# Side-chain chemistry at a nanobody interface with a ketosteroid isomerase-related protein

A surface that mixes opposite charges with aromatic rings is difficult to complement, since a side chain that suits one neighbor may repel or crowd the next. The site examined here, on a ketosteroid isomerase-related protein from Lactobacillaceae, posed that problem to a nanobody. No laboratory measurement was made: every structure was modelled, and every effect was judged by calculation.

Target sequence: MNNTDLPQVINQFVEYTNSENSKDFINLFAEEAILNDWGRIFKGRDSISEWNKNENIGKKSRFQILDSHETAVNNWMVQIKVNGNGFNGTGPMEFKISDNHILSIRILPN

Starting nanobody: QVKLEESGGGLVQAGGSLRLSCAASGSTSIIYSIGWFRQAPGKEREFVADILVRDNIPYYADSVKGRFTIYRDNYKNTVYLQMNSLKPEDTAVYYCNARPRDSYEGYWGQGTQVTVSS

The predicted pose of the binder on its target:
Amino acid sequence: MNNTDLPQVINQFVEYTNSENSKDFINLFAEEAILNDWGRIFKGRDSISEWNKNENIGKKSRFQILDSHETAVNNWMVQIKVNGNGFNGTGPMEFKISDNHILSIRILPN
Amino acid sequence: QVKLEESGGGLVQAGGSLRLSCAASGSTSIIYSIGWFRQAPGKEREFVADILVRDNIPYYADSVKGRFTIYRDNYKNTVYLQMNSLKPEDTAVYYCNARPRDSYEGYWGQGTQVTVSS
Repeated sequence: MNNTDLPQVINQFVEYTNSENSKDFINLFAEEAILNDWGRIFKGRDSISEWNKNENIGKKSRFQILDSHETAVNNWMVQIKVNGNGFNGTGPMEFKISDNHILSIRILPN
Repeated sequence: QVKLEESGGGLVQAGGSLRLSCAASGSTSIIYSIGWFRQAPGKEREFVADILVRDNIPYYADSVKGRFTIYRDNYKNTVYLQMNSLKPEDTAVYYCNARPRDSYEGYWGQGTQVTVSS
């Protein structure tokens, strides 16, 4: 709902996606970060970069944050509307963060 | 809506091969990706492989890379999972899953049993 309290790294995840800034996007992730998209596990920046190319910025995804809340210290559930040449829908992304880096993102089937 | 019908499971010796099929019917134009999860007794369901429908880009779990191949037949709305060099730890019920492009609500098949004996 309100993203004024949202950690900067999560706002940057959205901003760099929307501006197609893949270099800065990848640098948001911790070196051993894990992205879990629909059960697909992408470990580390190189693997996440392939996901970004094939399914995110490479598909010209545009994100709009609809709501967010902290579920535990440094663990955020963010409702995101996605438009682009790939997925077009709304759903939750769960972020785990540390300082100014993303440790993990989960997008699961339900 | 989308319906998924699996086939091709069975019993095979370790080192052997099987090919699973998943035929999709209904509103198949909404499918973003389609593929396979599996669940062994007492374990959580886990991702195996899927393929992006428009781009034909496959993804694999680390545990099956190099042994399993996923591919599509565009004319029949069918996805195949070729499973080579099977191991006893591949024993599970294999579920077809379709991810729609407009929702996080996936479509699931009924599952097909794969049993790998040593």

Residues were numbered sequentially along each chain, without an antibody numbering scheme. The target presented D37 and R40 on either side of W38, a helical patch containing N54 and E55, the nearby K59, and a loop around F87.

In the starting model, the nanobody's CDR1 reached target E55 and the F87 loop through Y32. In CDR2, D50 and D55 formed salt bridges with target R40 and K59, while Y59 lay against target R40, F42 and E55. CDR3 addressed target D37 and W38 through R99, and the loop backbone through R101. All swaps were made in the nanobody, each on the best design so far, termed the working design.

## 1. I57T/S103G

The I57T/S103G design performed about as well as the start in silico. Threonine in CDR2 lost the packing of I57 against target N54, and the D55 salt bridge to target K59 also disappeared. In CDR3, position 103 only grazed the target with either residue. New packing by R99 on target F87 and Y104 on target T90 may have compensated. Neither swap was kept.

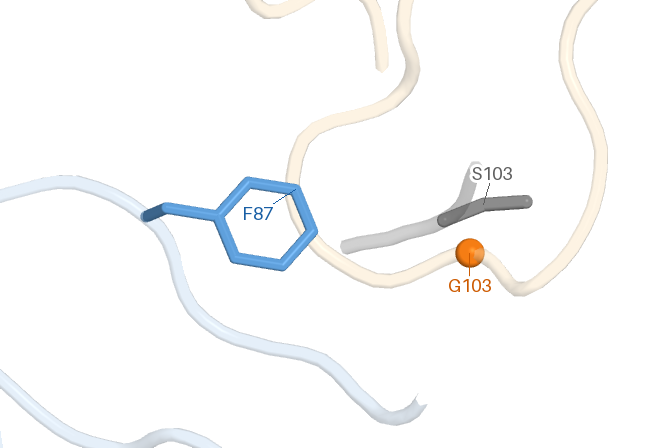
S103G beside target F87, with the old side chain in gray, the new in orange and target residues in blue. In every panel, a dashed line is a polar contact in that particular model; the text counts only contacts that most of the models share.

## 2. Y104S

The predicted effect of Y104S was positive. The CDR3 tyrosine had rested on target F87, G91, P92 and I107, whereas serine merely brushed W38, T90 and P109. The contacts did not explain the gain, although the large ring may have been awkward to accommodate. This became the working design.

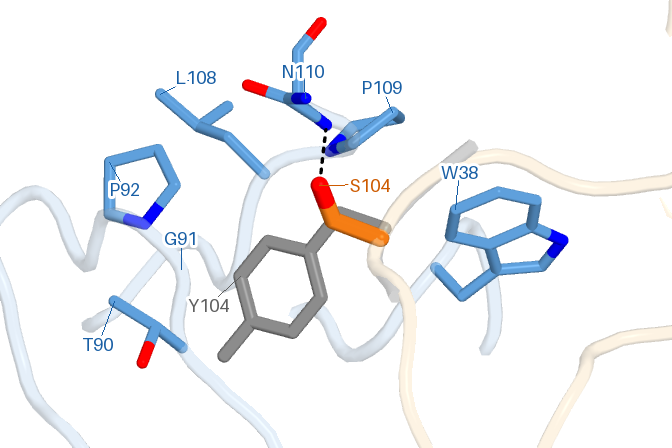
Y104S with target W38, T90, G91, P92 and L108 to N110.

## 3. D50R/L52F

The CDR2 pair D50R/L52F was strongly disfavored by the calculation. D50 had paired with target R40 and L52 had touched target E55, but the variant could not be placed reliably. Facing one arginine with another plausibly caused repulsion, and the larger ring at 52 may have added crowding. Both swaps were discarded.

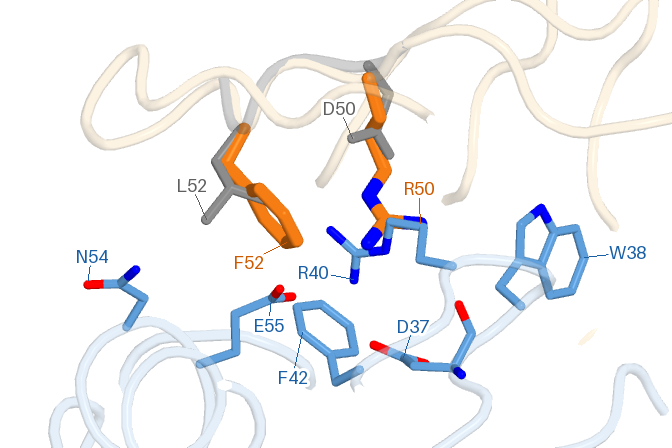
D50R/L52F laid onto the earlier design's pose, near target R40, F42, N54 and E55.

## 4. Y32R

Y32R, in CDR1, underperformed in silico. Tyrosine had hydrogen-bonded to target E55 and packed against G86; arginine formed a salt bridge with E55 and leaned on F87 instead. The added charge pair evidently did not repay the loss of a rigid ring with a well-placed hydroxyl, and tyrosine was retained.

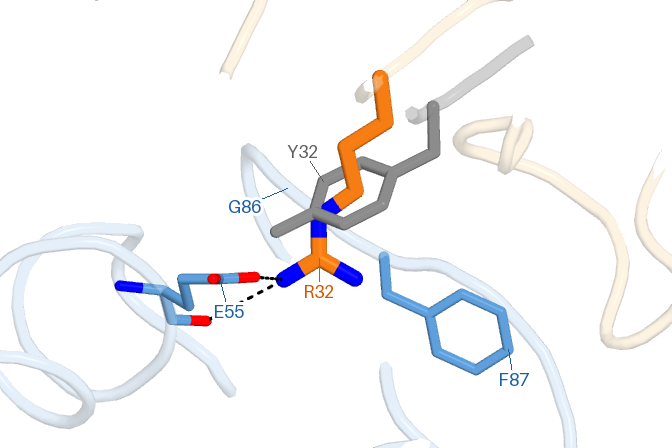
Y32R among target E55, G86 and F87.

## 5. S33A/R101Q

S33A/R101Q was computed to be favorable. CDR1 position 33 had no persistent target contact before or after. In CDR3, R101 had shared a main-chain hydrogen bond with target N88, while glutamine bonded to the backbone of G86 and N88 and packed against F87 and N88. Nanobody R54 also gained a bond to the backbone of target N85.

An amide can both donate and accept hydrogen bonds, which suits exposed backbone, but the contributions of the two swaps were not separated. Both entered the working design.

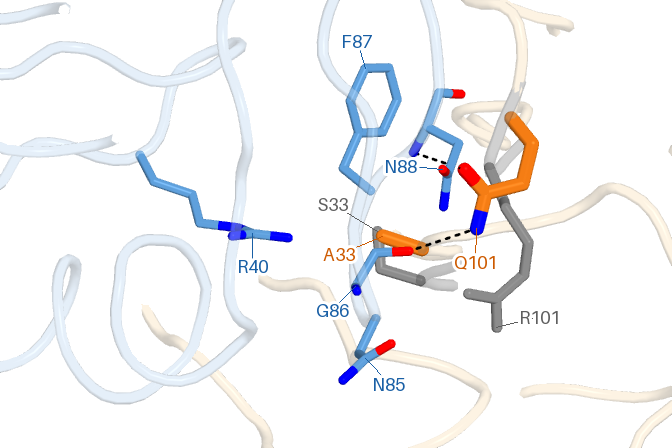
S33A/R101Q with target R40 and N85 to N88.

## 6. D55A/R99F

D55A/R99F had a large negative predicted effect, leaving no dependable model of the complex. D55 in CDR2 had formed a salt bridge with target K59, and R99 in CDR3 had formed one with target D37 while lying against W38 and F87. Nonpolar replacements could sustain neither charge pair, a likely cause of the decline. The design was dropped.

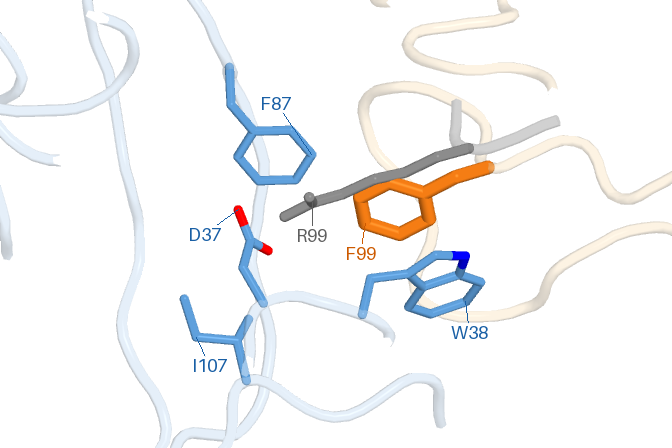
R99F near target D37, W38, F87 and I107.

## 7. R99K/Q101W

The CDR3 design R99K/Q101W underperformed by a wide margin in silico. Lysine kept the contact with target W38 but lost the bridge to D37, while remaining near the like charge of R40. Tryptophan packed on target G86 and F87 without glutamine's backbone hydrogen bonds. Positive charge alone seemed unable to reproduce arginine's geometry, though either swap could have caused the decline. Neither was adopted.

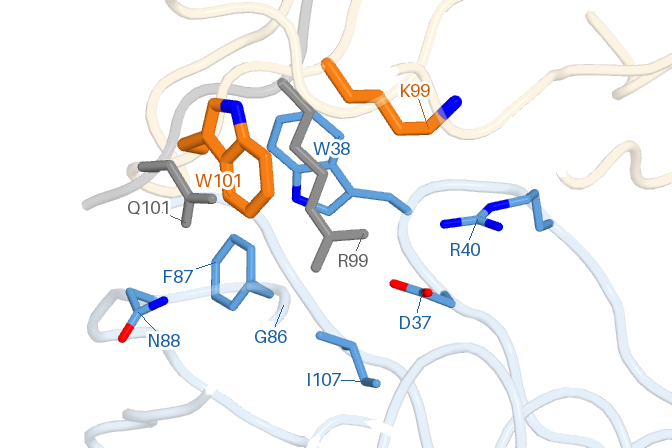
R99K/Q101W with target D37, W38, R40, G86 to N88 and I107.

## 8. D50N/S103R

The calculation disfavored D50N/S103R. Asparagine, similar in shape to aspartate but neutral, reduced the salt bridge with target R40 to a hydrogen bond. Position 103 remained marginal to the interface, although Q101 lost its packing on target F87 and N88. The weakened charge pairing was a plausible cause, but was not isolated. The working design stood.

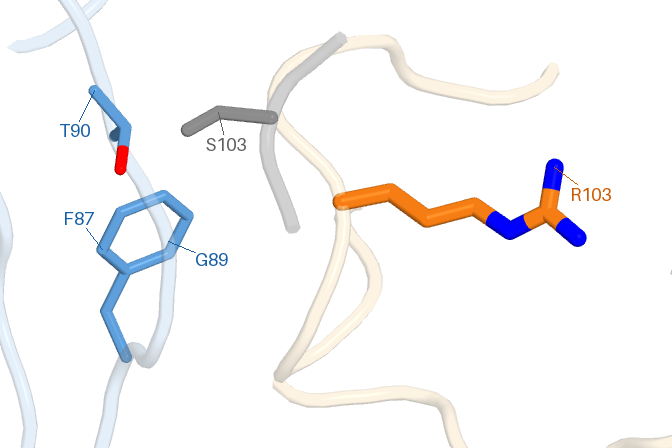
S103R near target F87, G89 and T90.

## 9. Y32R/D50H

Y32R/D50H was computed to be highly unfavorable, and its placement on the target was uncertain. It removed both the tyrosine spanning target E55, G86 and F87 and the carboxylate facing R40. Because Y32R alone had done less harm in an earlier background, histidine probably added to the loss. Both swaps were rejected.

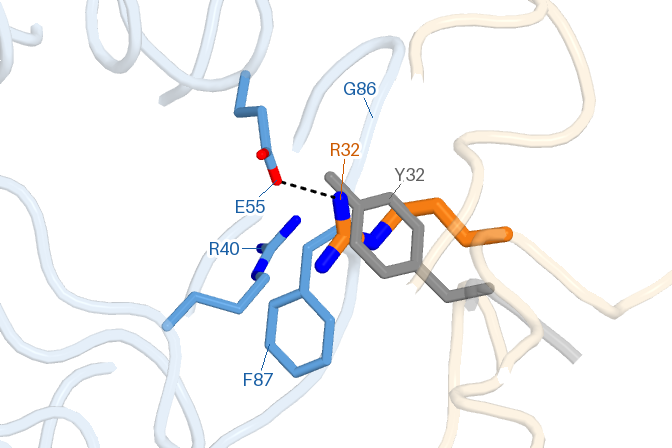
Y32R with target R40, E55, G86 and F87.

## 10. Y32P/R54Q

The predicted effect of Y32P/R54Q was strongly negative. Y32 had linked target E55 to the F87 loop, and R54 in CDR2 had bonded to the backbone of target N85. No reliable arrangement emerged after the swaps. Proline offered neither an aromatic face nor a hydroxyl and may have distorted CDR1, while glutamine's share remained unknown. The pair was set aside.

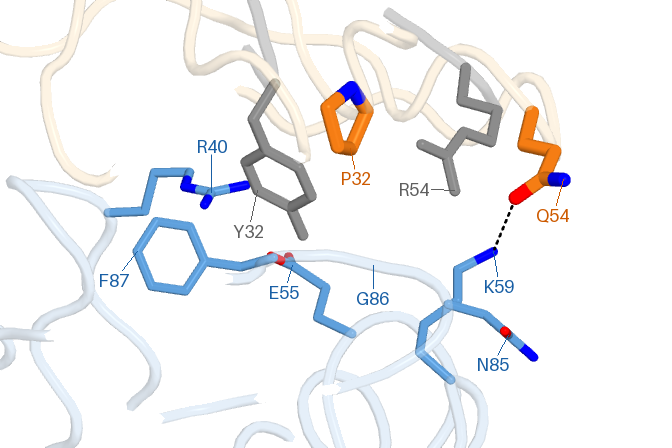
Y32P/R54Q near target E55, K59 and N85 to F87.

## 11. L52W

On its own, L52W was heavily disfavored by the calculation. Tryptophan kept leucine's contact with target E55 and added one with R40. However, Y32 lost its packing on target G86, framework F47 lost its packing on target R40, and the D55 bridge to target K59 broke. The bulky ring appeared to displace its neighbors from their partners, and it was not kept.

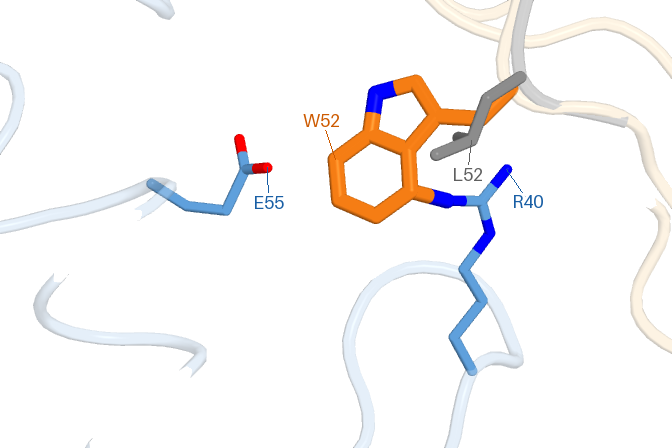
L52W beside target R40 and E55, with the old binder laid onto the new pose.

## 12. L52G/V53I

L52G/V53I outperformed the working design in silico. Glycine gave up leucine's contact with target E55, and the adjacent CDR2 position 53 made no lasting contact with either side chain. Y59 now packed on target E55, and D55 on target K59, although D55 also approached the like charge of E55.

Removing bulk may have let CDR2 settle closer, consistent with the results for larger residues at 52, but V53I could also have contributed. Both swaps were carried forward.

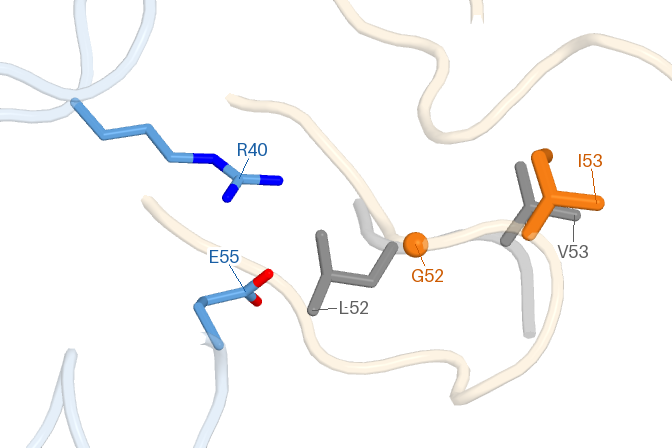
L52G/V53I near target R40 and E55.

## 13. N56R

N56R was computed to be essentially neutral. Neither residue at this CDR2 position engaged the target consistently, so the added charge presumably had no partner. The working design kept asparagine.

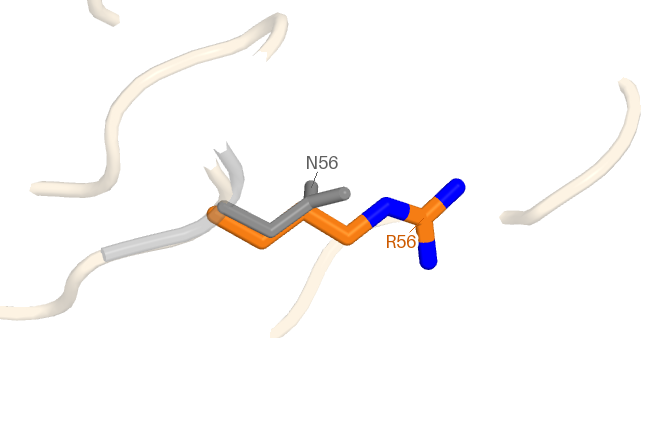
N56R, with no target residue close enough to be drawn.

## 14. Q101R

Restoring arginine with Q101R made little predicted difference. Glutamine had bonded to the backbone of target N88 and, through its own main chain, to G89; arginine made a main-chain bond with N88. Either polar residue apparently served in this background, which cautioned against crediting glutamine alone for the gain in design 5. Glutamine remained.

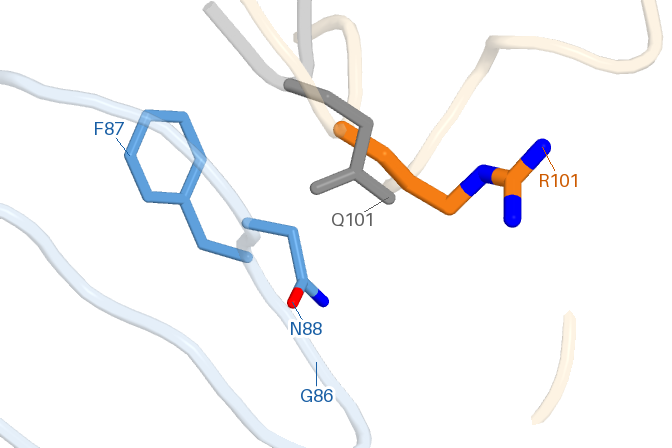
Q101R beside target G86, F87 and N88.

## 15. Q101W/G106A

The CDR3 pair Q101W/G106A was computed to be unfavorable. Tryptophan packed on target G86 and made a main-chain bond with N88, but the G89 bond was lost, as was the packing of Y32 on target F87. Position 106 only skimmed target W38 as either residue. Both designs containing W101 had declined, suggesting a poor fit against this loop, though neither tested it alone. The swaps were discarded.

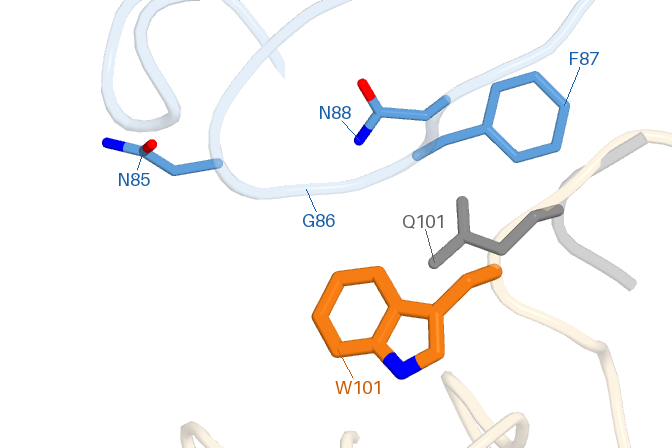
Q101W along target N85 to N88.

## 16. Y32G/D102N

Y32G/D102N fell short of the working design in silico. Glycine gave up all of tyrosine's contacts with target E55, G86 and F87, whereas CDR3 position 102 stayed at the fringe near target N88. The missing ring was the likelier cause, in line with design 4. Neither swap was retained.

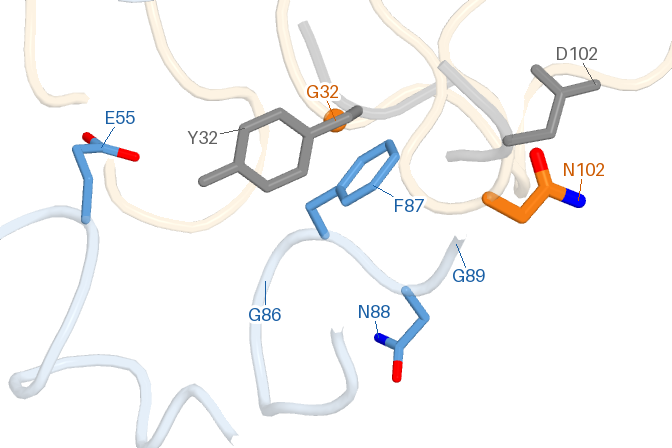
Y32G/D102N with target E55 and G86 to G89.

## 17. D50H/Y59E

The calculation strongly disfavored D50H/Y59E and gave no trustworthy model of the complex. D50 had paired with target R40, while Y59 had covered R40, F42 and E55 and hydrogen-bonded to E55. Histidine lacked the negative charge, and glutamate risked repulsion from target E55, so both swaps may have contributed. The working design was unchanged.

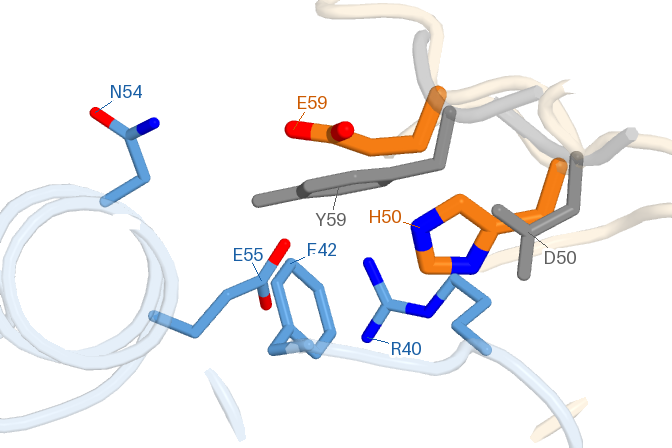
D50H/Y59E near target R40, F42, N54 and E55.

## 18. I57P/Y59R

I57P/Y59R underperformed severely in silico and could not be positioned with confidence. The swaps removed the isoleucine resting on target N54 and the tyrosine spanning R40, F42 and E55. Arginine could in principle have paired with target E55, but would also have approached R40, and proline may have strained CDR2. Both were rejected.

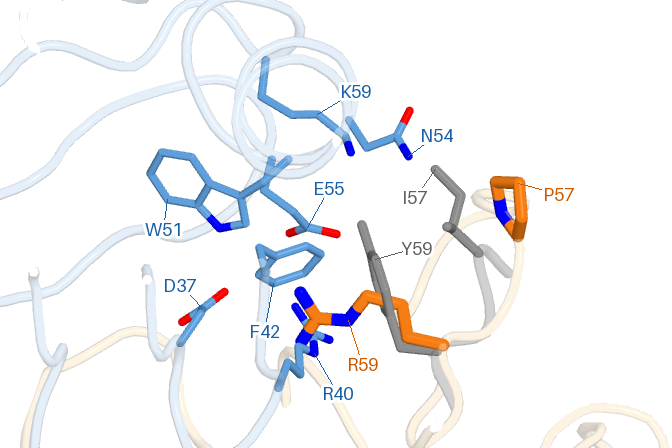
I57P/Y59R laid onto the earlier design's pose, near target R40, F42, N54, E55 and K59.

## What the predictions favored at this site

The best design overall was design 12, which carried S33A/L52G/V53I/R101Q/Y104S. It far outperformed the start in silico, and its interface was predicted with confidence.

Final nanobody: QVKLEESGGGLVQAGGSLRLSCAASGSTSIIYAIGWFRQAPGKEREFVADIGIRDNIPYYADSVKGRFTIYRDNYKNTVYLQMNSLKPEDTAVYYCNARPQDSSEGYWGQGTQVTVSS

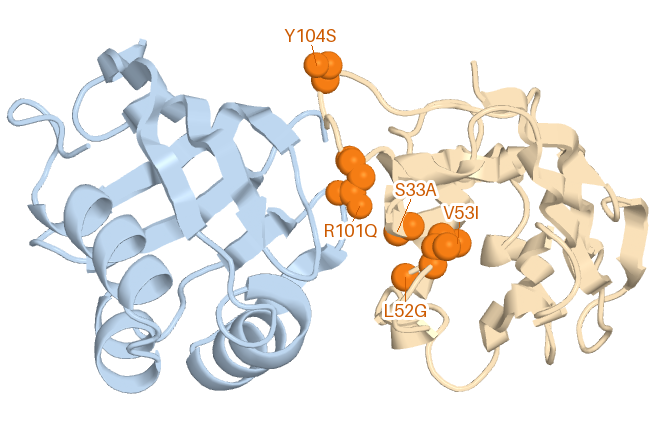
The whole final complex, with the target in pale blue, the binder in pale orange and side chains that differ from the start as orange spheres.

The predictions favored matching the target's charges individually: nanobody D50 opposite target R40, R99 opposite D37 and against W38, and D55 opposite K59. Every design altering D50 or R99 declined, although always alongside a second swap, and the evidence for D55 was weaker. Target E55 was best served by two tyrosines, Y32 and Y59, which combined hydrogen bonding with ring packing on the F87 loop and on R40 and F42, respectively. Framework F47 and CDR2 I57 supplied further packing, on target R40 and N54.

Elsewhere, the calculation favored small residues at nanobody positions 52 and 104, and accepted glutamine or arginine at 101 against the target's loop backbone. The changes to avoid, on these predictions, were aromatic bulk at 52 and probably 101, loss of the carboxylate at 50 or the arginine at 99, and replacement of either tyrosine at 32 or 59, even by a residue whose charge complemented target E55.